Student: What catches my eye is one arginine on a target helix, with binder side chains crowded around it. The target is a HicB-like antitoxin domain-containing protein, and the binder is a 93-residue minibinder.

Target: MLFKVVLRPDLEDGGFNVSCPALPGCHSQGETEEEAIDNIKDAILGCLEALNQRAQVHDQTEKVVEVALG

Starting design: SEERRRLIEEAFDLLRKMRALFEEGAKKEDLAVDKEELKRLKREAFQLFFDADEAGAKDVAKVVYPAIDALWARPKEALWHIKRAEEELRRLQ

The predicted pose of the binder on its target:
Amino acid sequence: MLFKVVLRPDLEDGGFNVSCPALPGCHSQGETEEEAIDNIKDAILGCLEALNQRAQVHDQTEKVVEVALG
Amino acid sequence: SEERRRLIEEAFDLLRKMRALFEEGAKKEDLAVDKEELKRLKREAFQLFFDADEAGAKDVAKVVYPAIDALWARPKEALWHIKRAEEELRRLQ
């Protein structure tokens, strides 16, 4: 699965800022483009893990099941 | 509201733990931080962001956003992000 990220130079502080539009709040930065990209990969994984942990039932008719995607 | 007040307290607690982690890291020659604690704080930051968003506490969510930046920064830069987030959070009290 591929995620699109938006990379931009930080003209004021130097380095690069990066965000993942598909995952609100999922952003990072790095001193180089390569570092920023490595950091956002880690942030995406952490963000997805956090989102999975938030799955909950709202009443007795619901249940949580786990699904693996290859 | 009580939920918003709780979220603000949680945000301060998150920032306090982050500050302790990065202050220790900034003292070391290699600027290394405790990777396990860092991993825990990353999870906590995302959970707090989502808690604030779900509660409609957008002002709190806005403060957590730059705190997330700190978690991928070098210790000295992280401390600057943390200070900024603390200043913004105090304005919400």
């Amino acid at each position: 699965m591929l995620f699109k990220v938006v990379l931009r130079p930080d003209l004021e502080d130097g380095g690069f800022n990066v965000s993942c539009p598909a995952l609100p709040g999922c952003h990072s930065q790095g001193e180089t483009e390569e570092e920023a990209i490595d950091n956002i990969k880690d942030a995406i994984l952490g963000c997805l893990e956090a989102l999975n942990q938030r799955a909950q039932v709202h009443d007795q008719t619901e249940k949580v099941v786990e699904v693996a995607l290859g | 509201s009580e939920e918003r007040r709780r979220l603000i307290e949680e945000a301060f607690d998150l920032l306090r733990k982050m500050r302790a982690l990065f202050e220790e890291g900034a003292k070391k020659e290699d600027l290394a931080v405790d990777k396990e604690e860092l991993k825990r704080l990353k999870r906590e930051a995302f959970q707090l962001f989502f808690d604030a968003d779900e509660a409609g506490a957008k002002d709190v969510a806005k403060v957590v956003y730059p705190a997330i930046d700190a978690l991928w920064a070098r210790p000295k830069e992280a401390l600057w992000h943390i200070k900024r987030a603390e200043e913004e959070l105090r304005r919400l009290q």

Tutor: That is target R54, which meets binder Q47, F50, D51 and E54 on helix 2. Along helix 3, binder Y65, I68 and D69 gather at target H27. Every structure and outcome here is a prediction, with no binding measurement behind it. Each design is made from, and compared with, the best design so far.

Student: Could F49N/F50L give the binder a tighter hold on the target?

Tutor: No, a looser hold is predicted, so the start stays. On helix 2, F49 rests against target P24 and G25, and F50 against target C47, L51 and R54. The altered binder cannot be placed reliably. Losing two aromatic faces may be the cause, but neither change can be singled out.

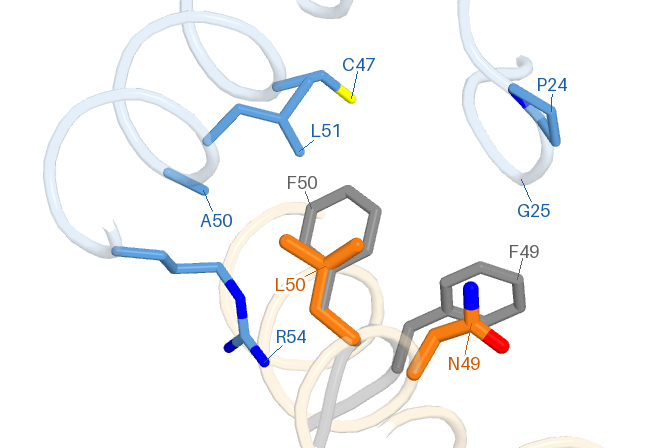
F49N/F50L near target P24, G25, C47, L51 and R54, with old side chains gray, new ones orange and target residues blue. Each close-up shows one of several predicted models, with close polar atoms joined by dashes; some don't hold up in repeat predictions, and the text doesn't count them.

Student: Gain, loss or no change from R43M?

Tutor: A large predicted gain, and it is kept. The helix 2 arginine only grazes target Q53, whereas methionine lies against target E49, A50 and Q53. A flexible, uncharged side chain probably settles more easily on this helix.

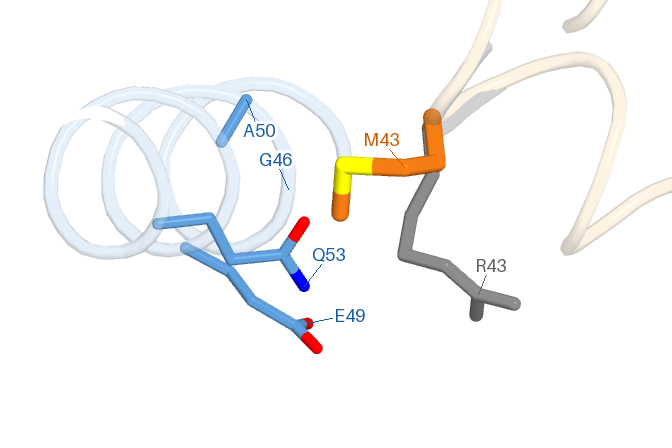
R43M beside target E49, A50 and Q53.

Student: Were the binder to carry F46L/Y65H, how would it fare?

Tutor: Likely far worse than the best design so far. On helix 2, leucine keeps phenylalanine's contacts with target G46, C47 and A50. On helix 3, histidine still touches target H27 but lacks tyrosine's contact with target G25 and the backbone hydrogen bond to H27. Binder D69 also loses contacts. Helix 3 may sit less well, though either change could be responsible.

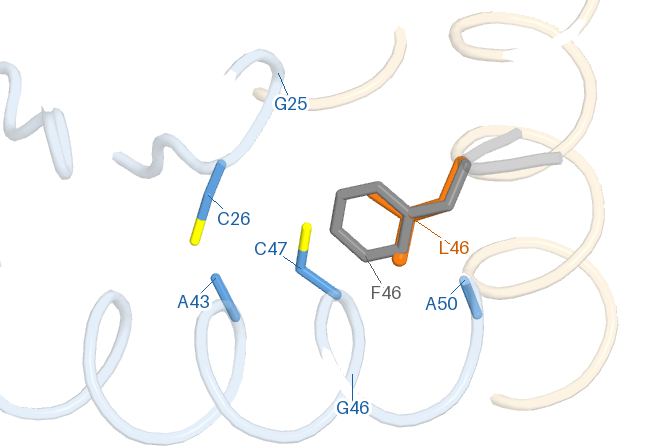
F46L beside target G46, C47 and A50.

Student: Should I expect K42N to boost binding?

Tutor: No, expect a steep decline. This helix 2 lysine forms a salt bridge with target D42, and with asparagine no dependable bound arrangement emerges. Being shorter and neutral, asparagine presumably cannot stand in for it.

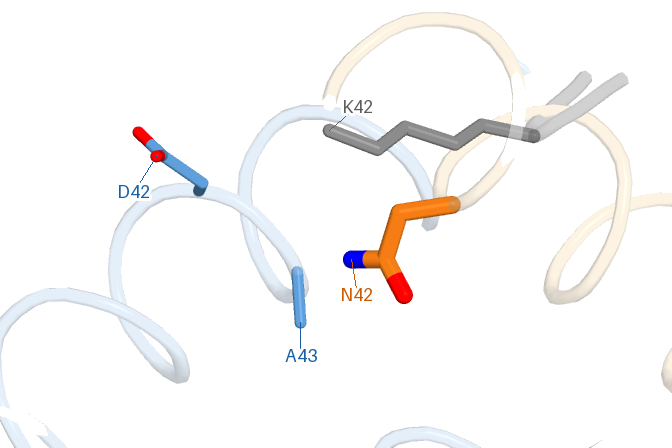
K42N near target D42 and A43.

Student: Is the interaction likely to be reinforced by E77K?

Tutor: Yes, likely reinforced, and K77 carries forward. The helix 4 glutamate sits close to target E31, acid against acid. Lysine forms a salt bridge there and a hydrogen bond to target Q29. Binder R74 gives up its own bridge to E31, while binder R84 gains one to target D13. Turning repulsion into attraction is the plausible benefit.

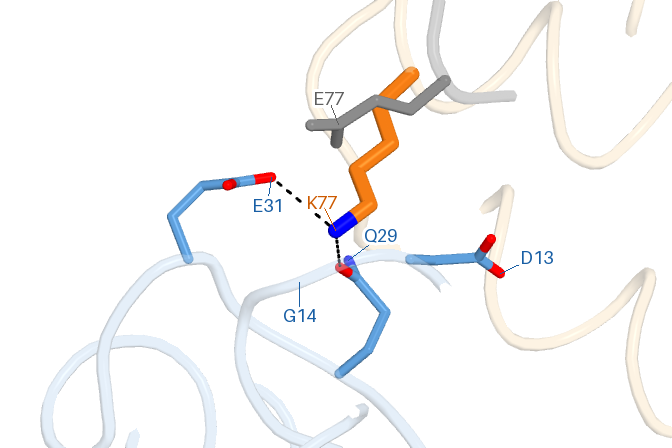
E77K beside target Q29 and E31.

Student: Does E54Y make this binder stickier to the target?

Tutor: No, it is predicted to be much less sticky. On helix 2, glutamate forms a salt bridge with target R54. Tyrosine leans on that arginine but offers no negative charge, which suggests that packing cannot replace the charge pairing.

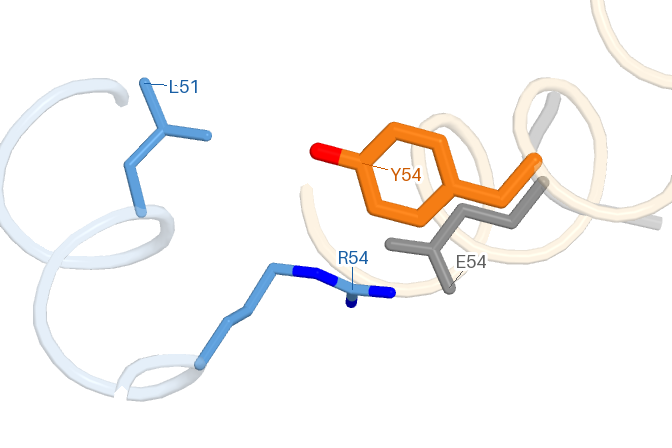
E54Y beside target L51 and R54.

Student: Could W72S tighten the hold?

Tutor: No, the modelled hold is far looser. The helix 3 tryptophan covers target N39, D42 and A43 and hydrogen bonds to D42. Serine bonds to target S28 and keeps the backbone bond to target Q29, but seems too small to fill the space. Binder K77 also loses its bridge to target E31.

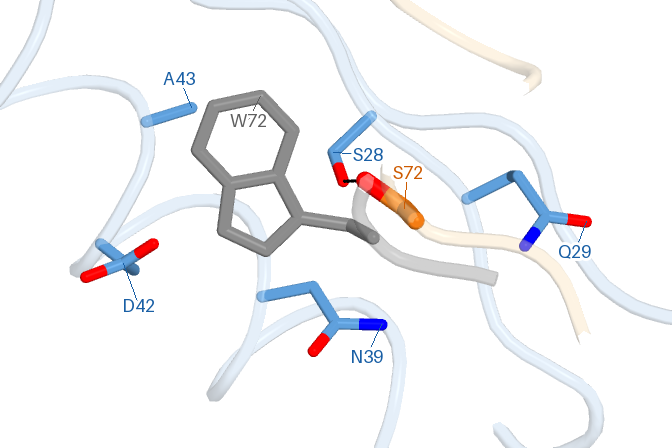
W72S among target S28, Q29, N39, D42 and A43.

Student: Is W80R a gain, a loss or neither?

Tutor: A computed gain, and it is kept. Tryptophan on helix 4 hardly reaches target D13, while arginine forms a salt bridge with it. A positive charge probably suits this acidic loop.

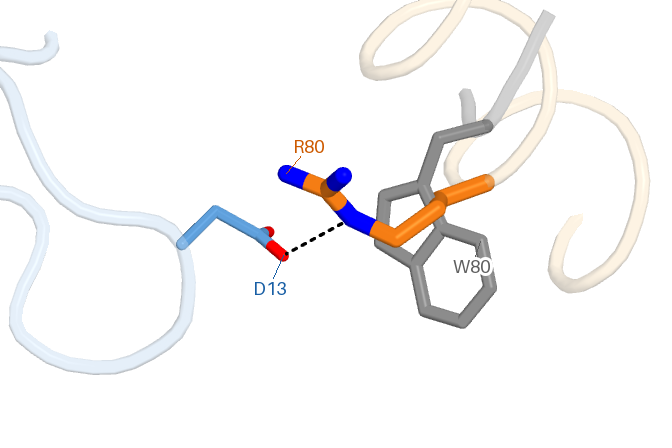
W80R next to target D13.

Student: How would the binder fare with F50H?

Tutor: Likely much worse than the best design so far. Histidine keeps target L51 and R54 and hydrogen bonds to the backbone of target P24, but leaves target C47. Binder F46 shifts its contacts, and binder K42 loses its salt bridge. The smaller, more polar ring may seat helix 2 differently.

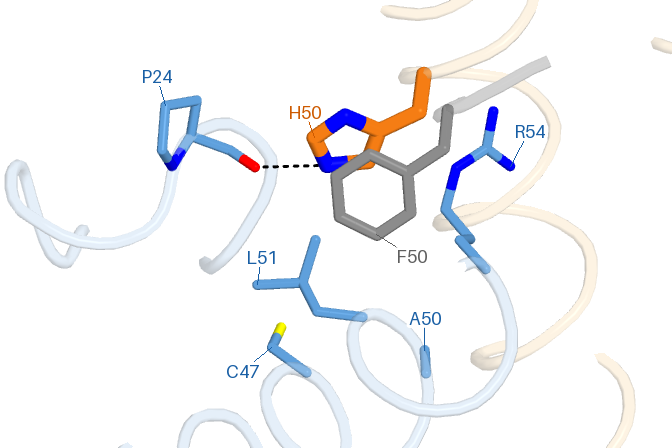
F50H among target P24, C47, L51 and R54.

Student: Should I expect a boost from Y65A/H81K?

Tutor: Yes, a boost is predicted, and both carry forward. On helix 4, histidine merely brushes target D13, whereas lysine bridges to target D10 and D13. Alanine gives up most of tyrosine's contact with target H27, and binder I68 and D69 lose interactions there too. The new charge pairs may outweigh those losses, but the changes are not separated.

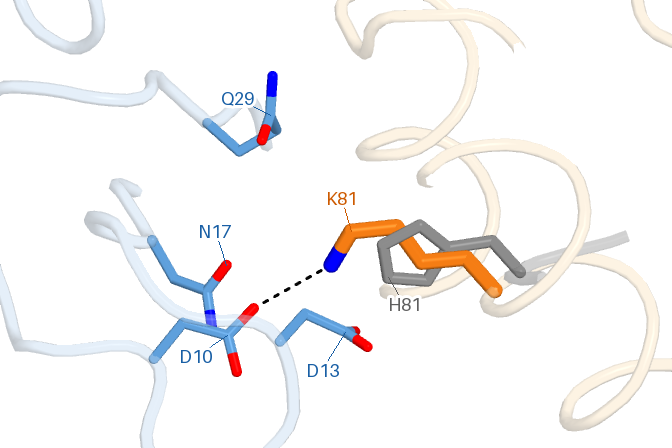
H81K beside target D10 and D13.

Student: Is M43N/D69I likely to reinforce the interaction?

Tutor: Yes, reinforcement is expected, and both are kept. Asparagine trades methionine's packing for a hydrogen bond to target Q53. On helix 3, aspartate touches target S28 and Q29 and bonds to the S28 backbone, while isoleucine spreads across target N17, H27 and Q29. Binder I68 regains target H27. Nonpolar cover may suit these strands, though the credit belongs to the pair.

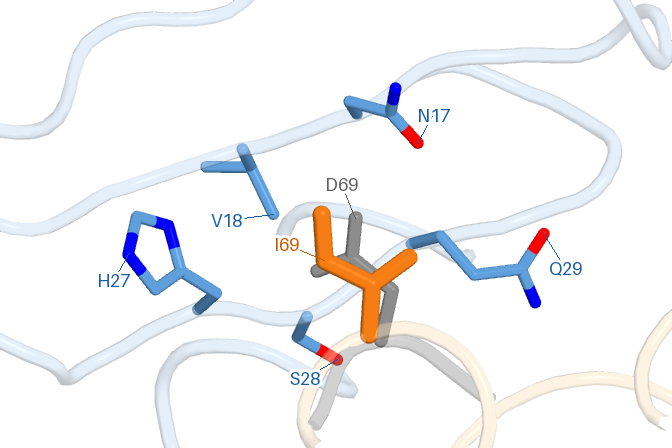
D69I beside target N17, H27, S28 and Q29.

Student: Does F49I/W72L make the binder stickier?

Tutor: No, far less sticky in the predictions. Isoleucine loses target P24 and scarcely meets target G25. Leucine keeps target S28 and Q29 but loses target N39, D42 and A43, and binder K42's salt bridge goes too. The echo of W72S points toward the missing tryptophan, though F49I may contribute.

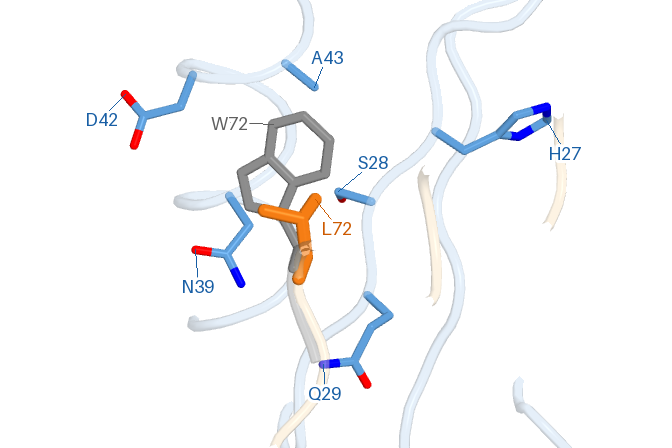
W72L among target S28, Q29, N39, D42 and A43.

Student: Could A65T give a tighter hold?

Tutor: No, the predicted hold stays similar, so alanine remains. Threonine rests on target H27, which alanine only skims, but that extra contact apparently adds little.

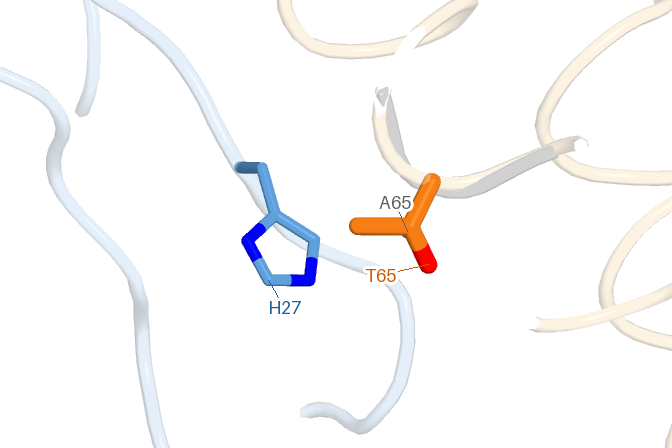
A65T next to target H27.

Student: Gain, loss or no change from R84P?

Tutor: Essentially no change is predicted, and R84 stays. This helix 4 arginine bridges to target E12 and D13, while proline makes no lasting contact and generally strains helices. Perhaps binder R80 and K81 supply enough charge for that loop.

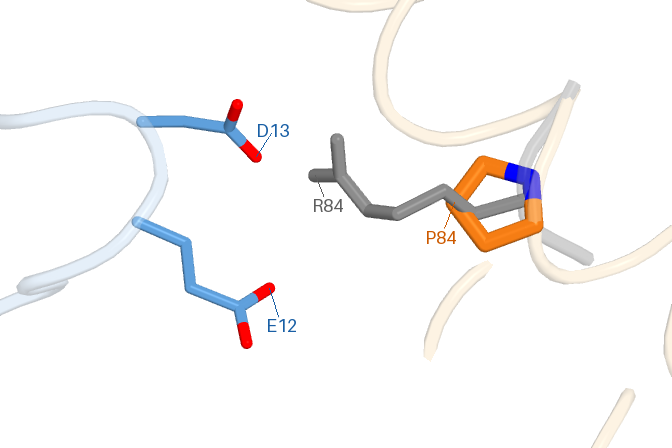
R84P near target E12 and D13.

Student: Were the binder to carry F46S, how would it compare?

Tutor: Likely on par with the best design so far, which keeps F46. Serine gives up the packing on target G46, C47 and A50, only brushing the last. Binder K42 and W72 also lose their polar bonds to target D42. The contacts don't explain why this costs so little.

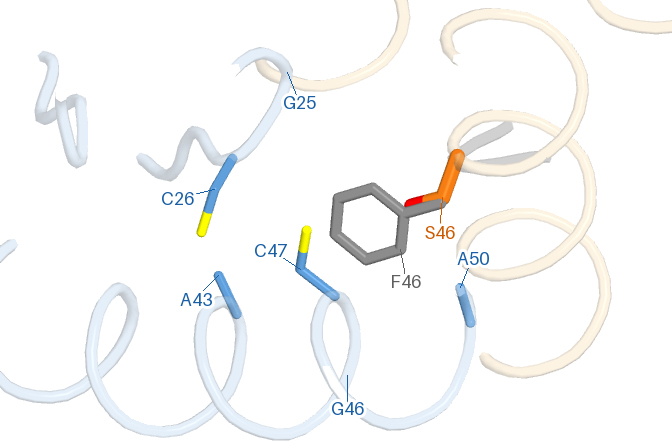
F46S near target G46, C47 and A50.

Student: Should I expect F50R/A65I to boost binding?

Tutor: No, expect about the same, and neither is adopted. Arginine keeps target L51 and R54, loses target C47 and A50, and puts a like charge near R54. Isoleucine adds packing on target H27. The effects may cancel, or arginine's long side chain may be an adequate substitute.

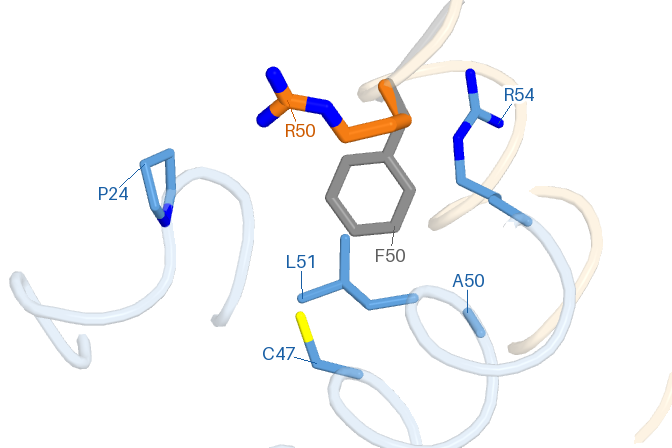
F50R among target C47, A50, L51 and R54.

Student: Is the interaction likely to be reinforced by R80H?

Tutor: No, likely left as is, and R80 stays. Histidine loses the bridge to target D13 and finds no stable partner. Binder K81 and R84 also pair with D13 in the best design so far, which may make this bridge dispensable.

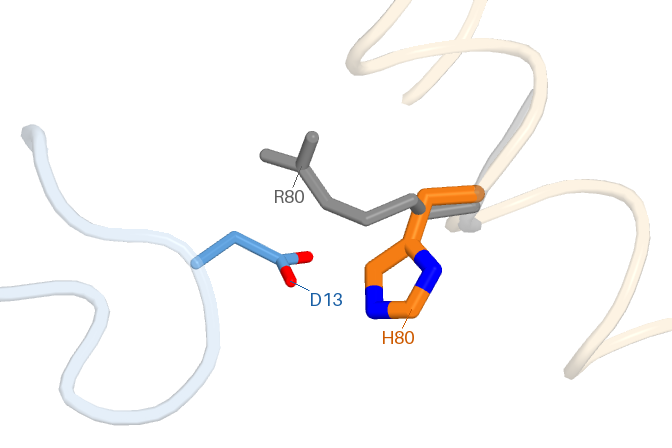
R80H near target D13.

Student: Does F46R/W72L make it stickier?

Tutor: No, it is computed to be much less sticky. Arginine preserves the contacts with target G46, C47 and A50, but leucine again leaves target N39, D42 and A43, and binder K42 loses its bridge. Tryptophan's removal is the suspect, although the arginine's effect is not isolated.

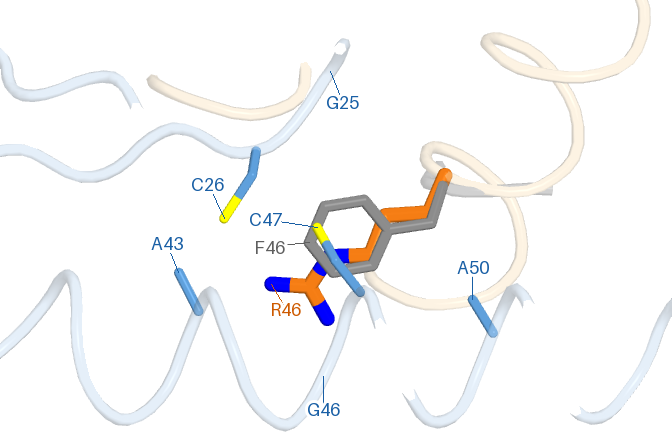
F46R beside target G46, C47 and A50.

Student: Could F49S/R80N strengthen the hold?

Tutor: No, the modelled hold is similar, and neither is kept. Serine trades packing on target P24 and G25 for a faint touch of G25, and asparagine trades the salt bridge for a faint touch of target D13. The remaining interface seems able to absorb both losses.

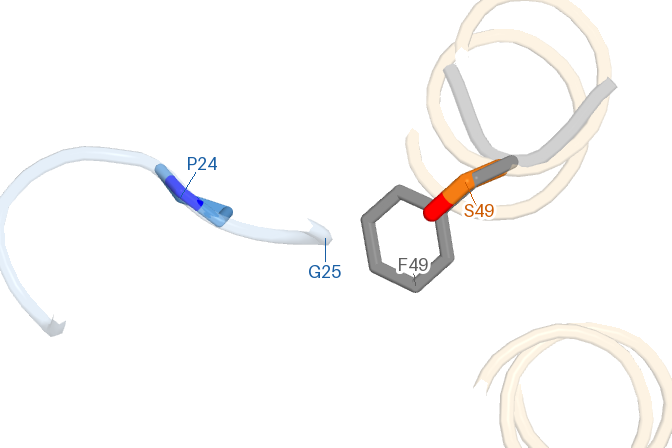
F49S near target P24 and G25.

Student: Which design comes out best overall?

Tutor: The one carrying R43N/Y65A/D69I/E77K/W80R/H81K, which is predicted to bind far better than the start.

Its sequence: SEERRRLIEEAFDLLRKMRALFEEGAKKEDLAVDKEELKRLKNEAFQLFFDADEAGAKDVAKVVAPAIIALWARPKKALRKIKRAEEELRRLQ

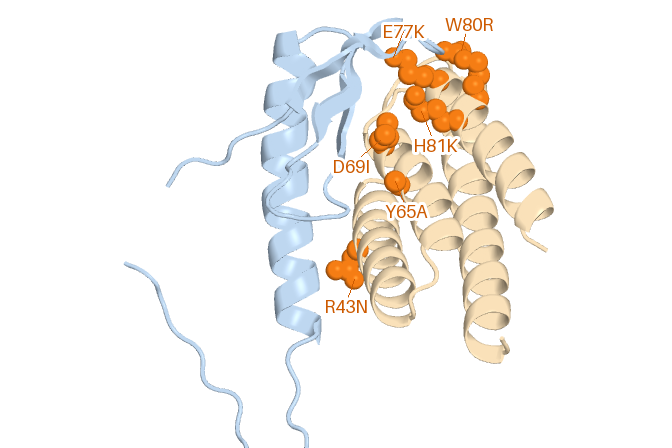
The whole final complex, with the target pale blue, the binder pale orange and side chains that differ from the start as orange spheres.

Student: So what does this target want from a binder?

Tutor: The predictions favor tryptophan at binder position 72, spanning target N39, D42 and A43, since every design with something smaller there fares far worse. They also favor complementary charges: binder E54 against target R54, binder K77 against target E31, and binder K42 near target D42, although one design loses that last bridge without apparent cost. Basic side chains at binder 80, 81 and 84 suit target D10, E12 and D13, and once all are present, either 80 or 84 can be spared.

Phenylalanine is the best-supported choice at binder 50, over target C47 and L51. An uncharged methionine or asparagine suits binder 43, the latter seen only alongside a nonpolar isoleucine at 69. Binder 46, 49 and 65 accept small side chains in the later designs.

The predictions argue against an acid at binder 77, asparagine at 42, histidine at 50, tyrosine in place of the acid at 54, and shrinking the tryptophan at 72.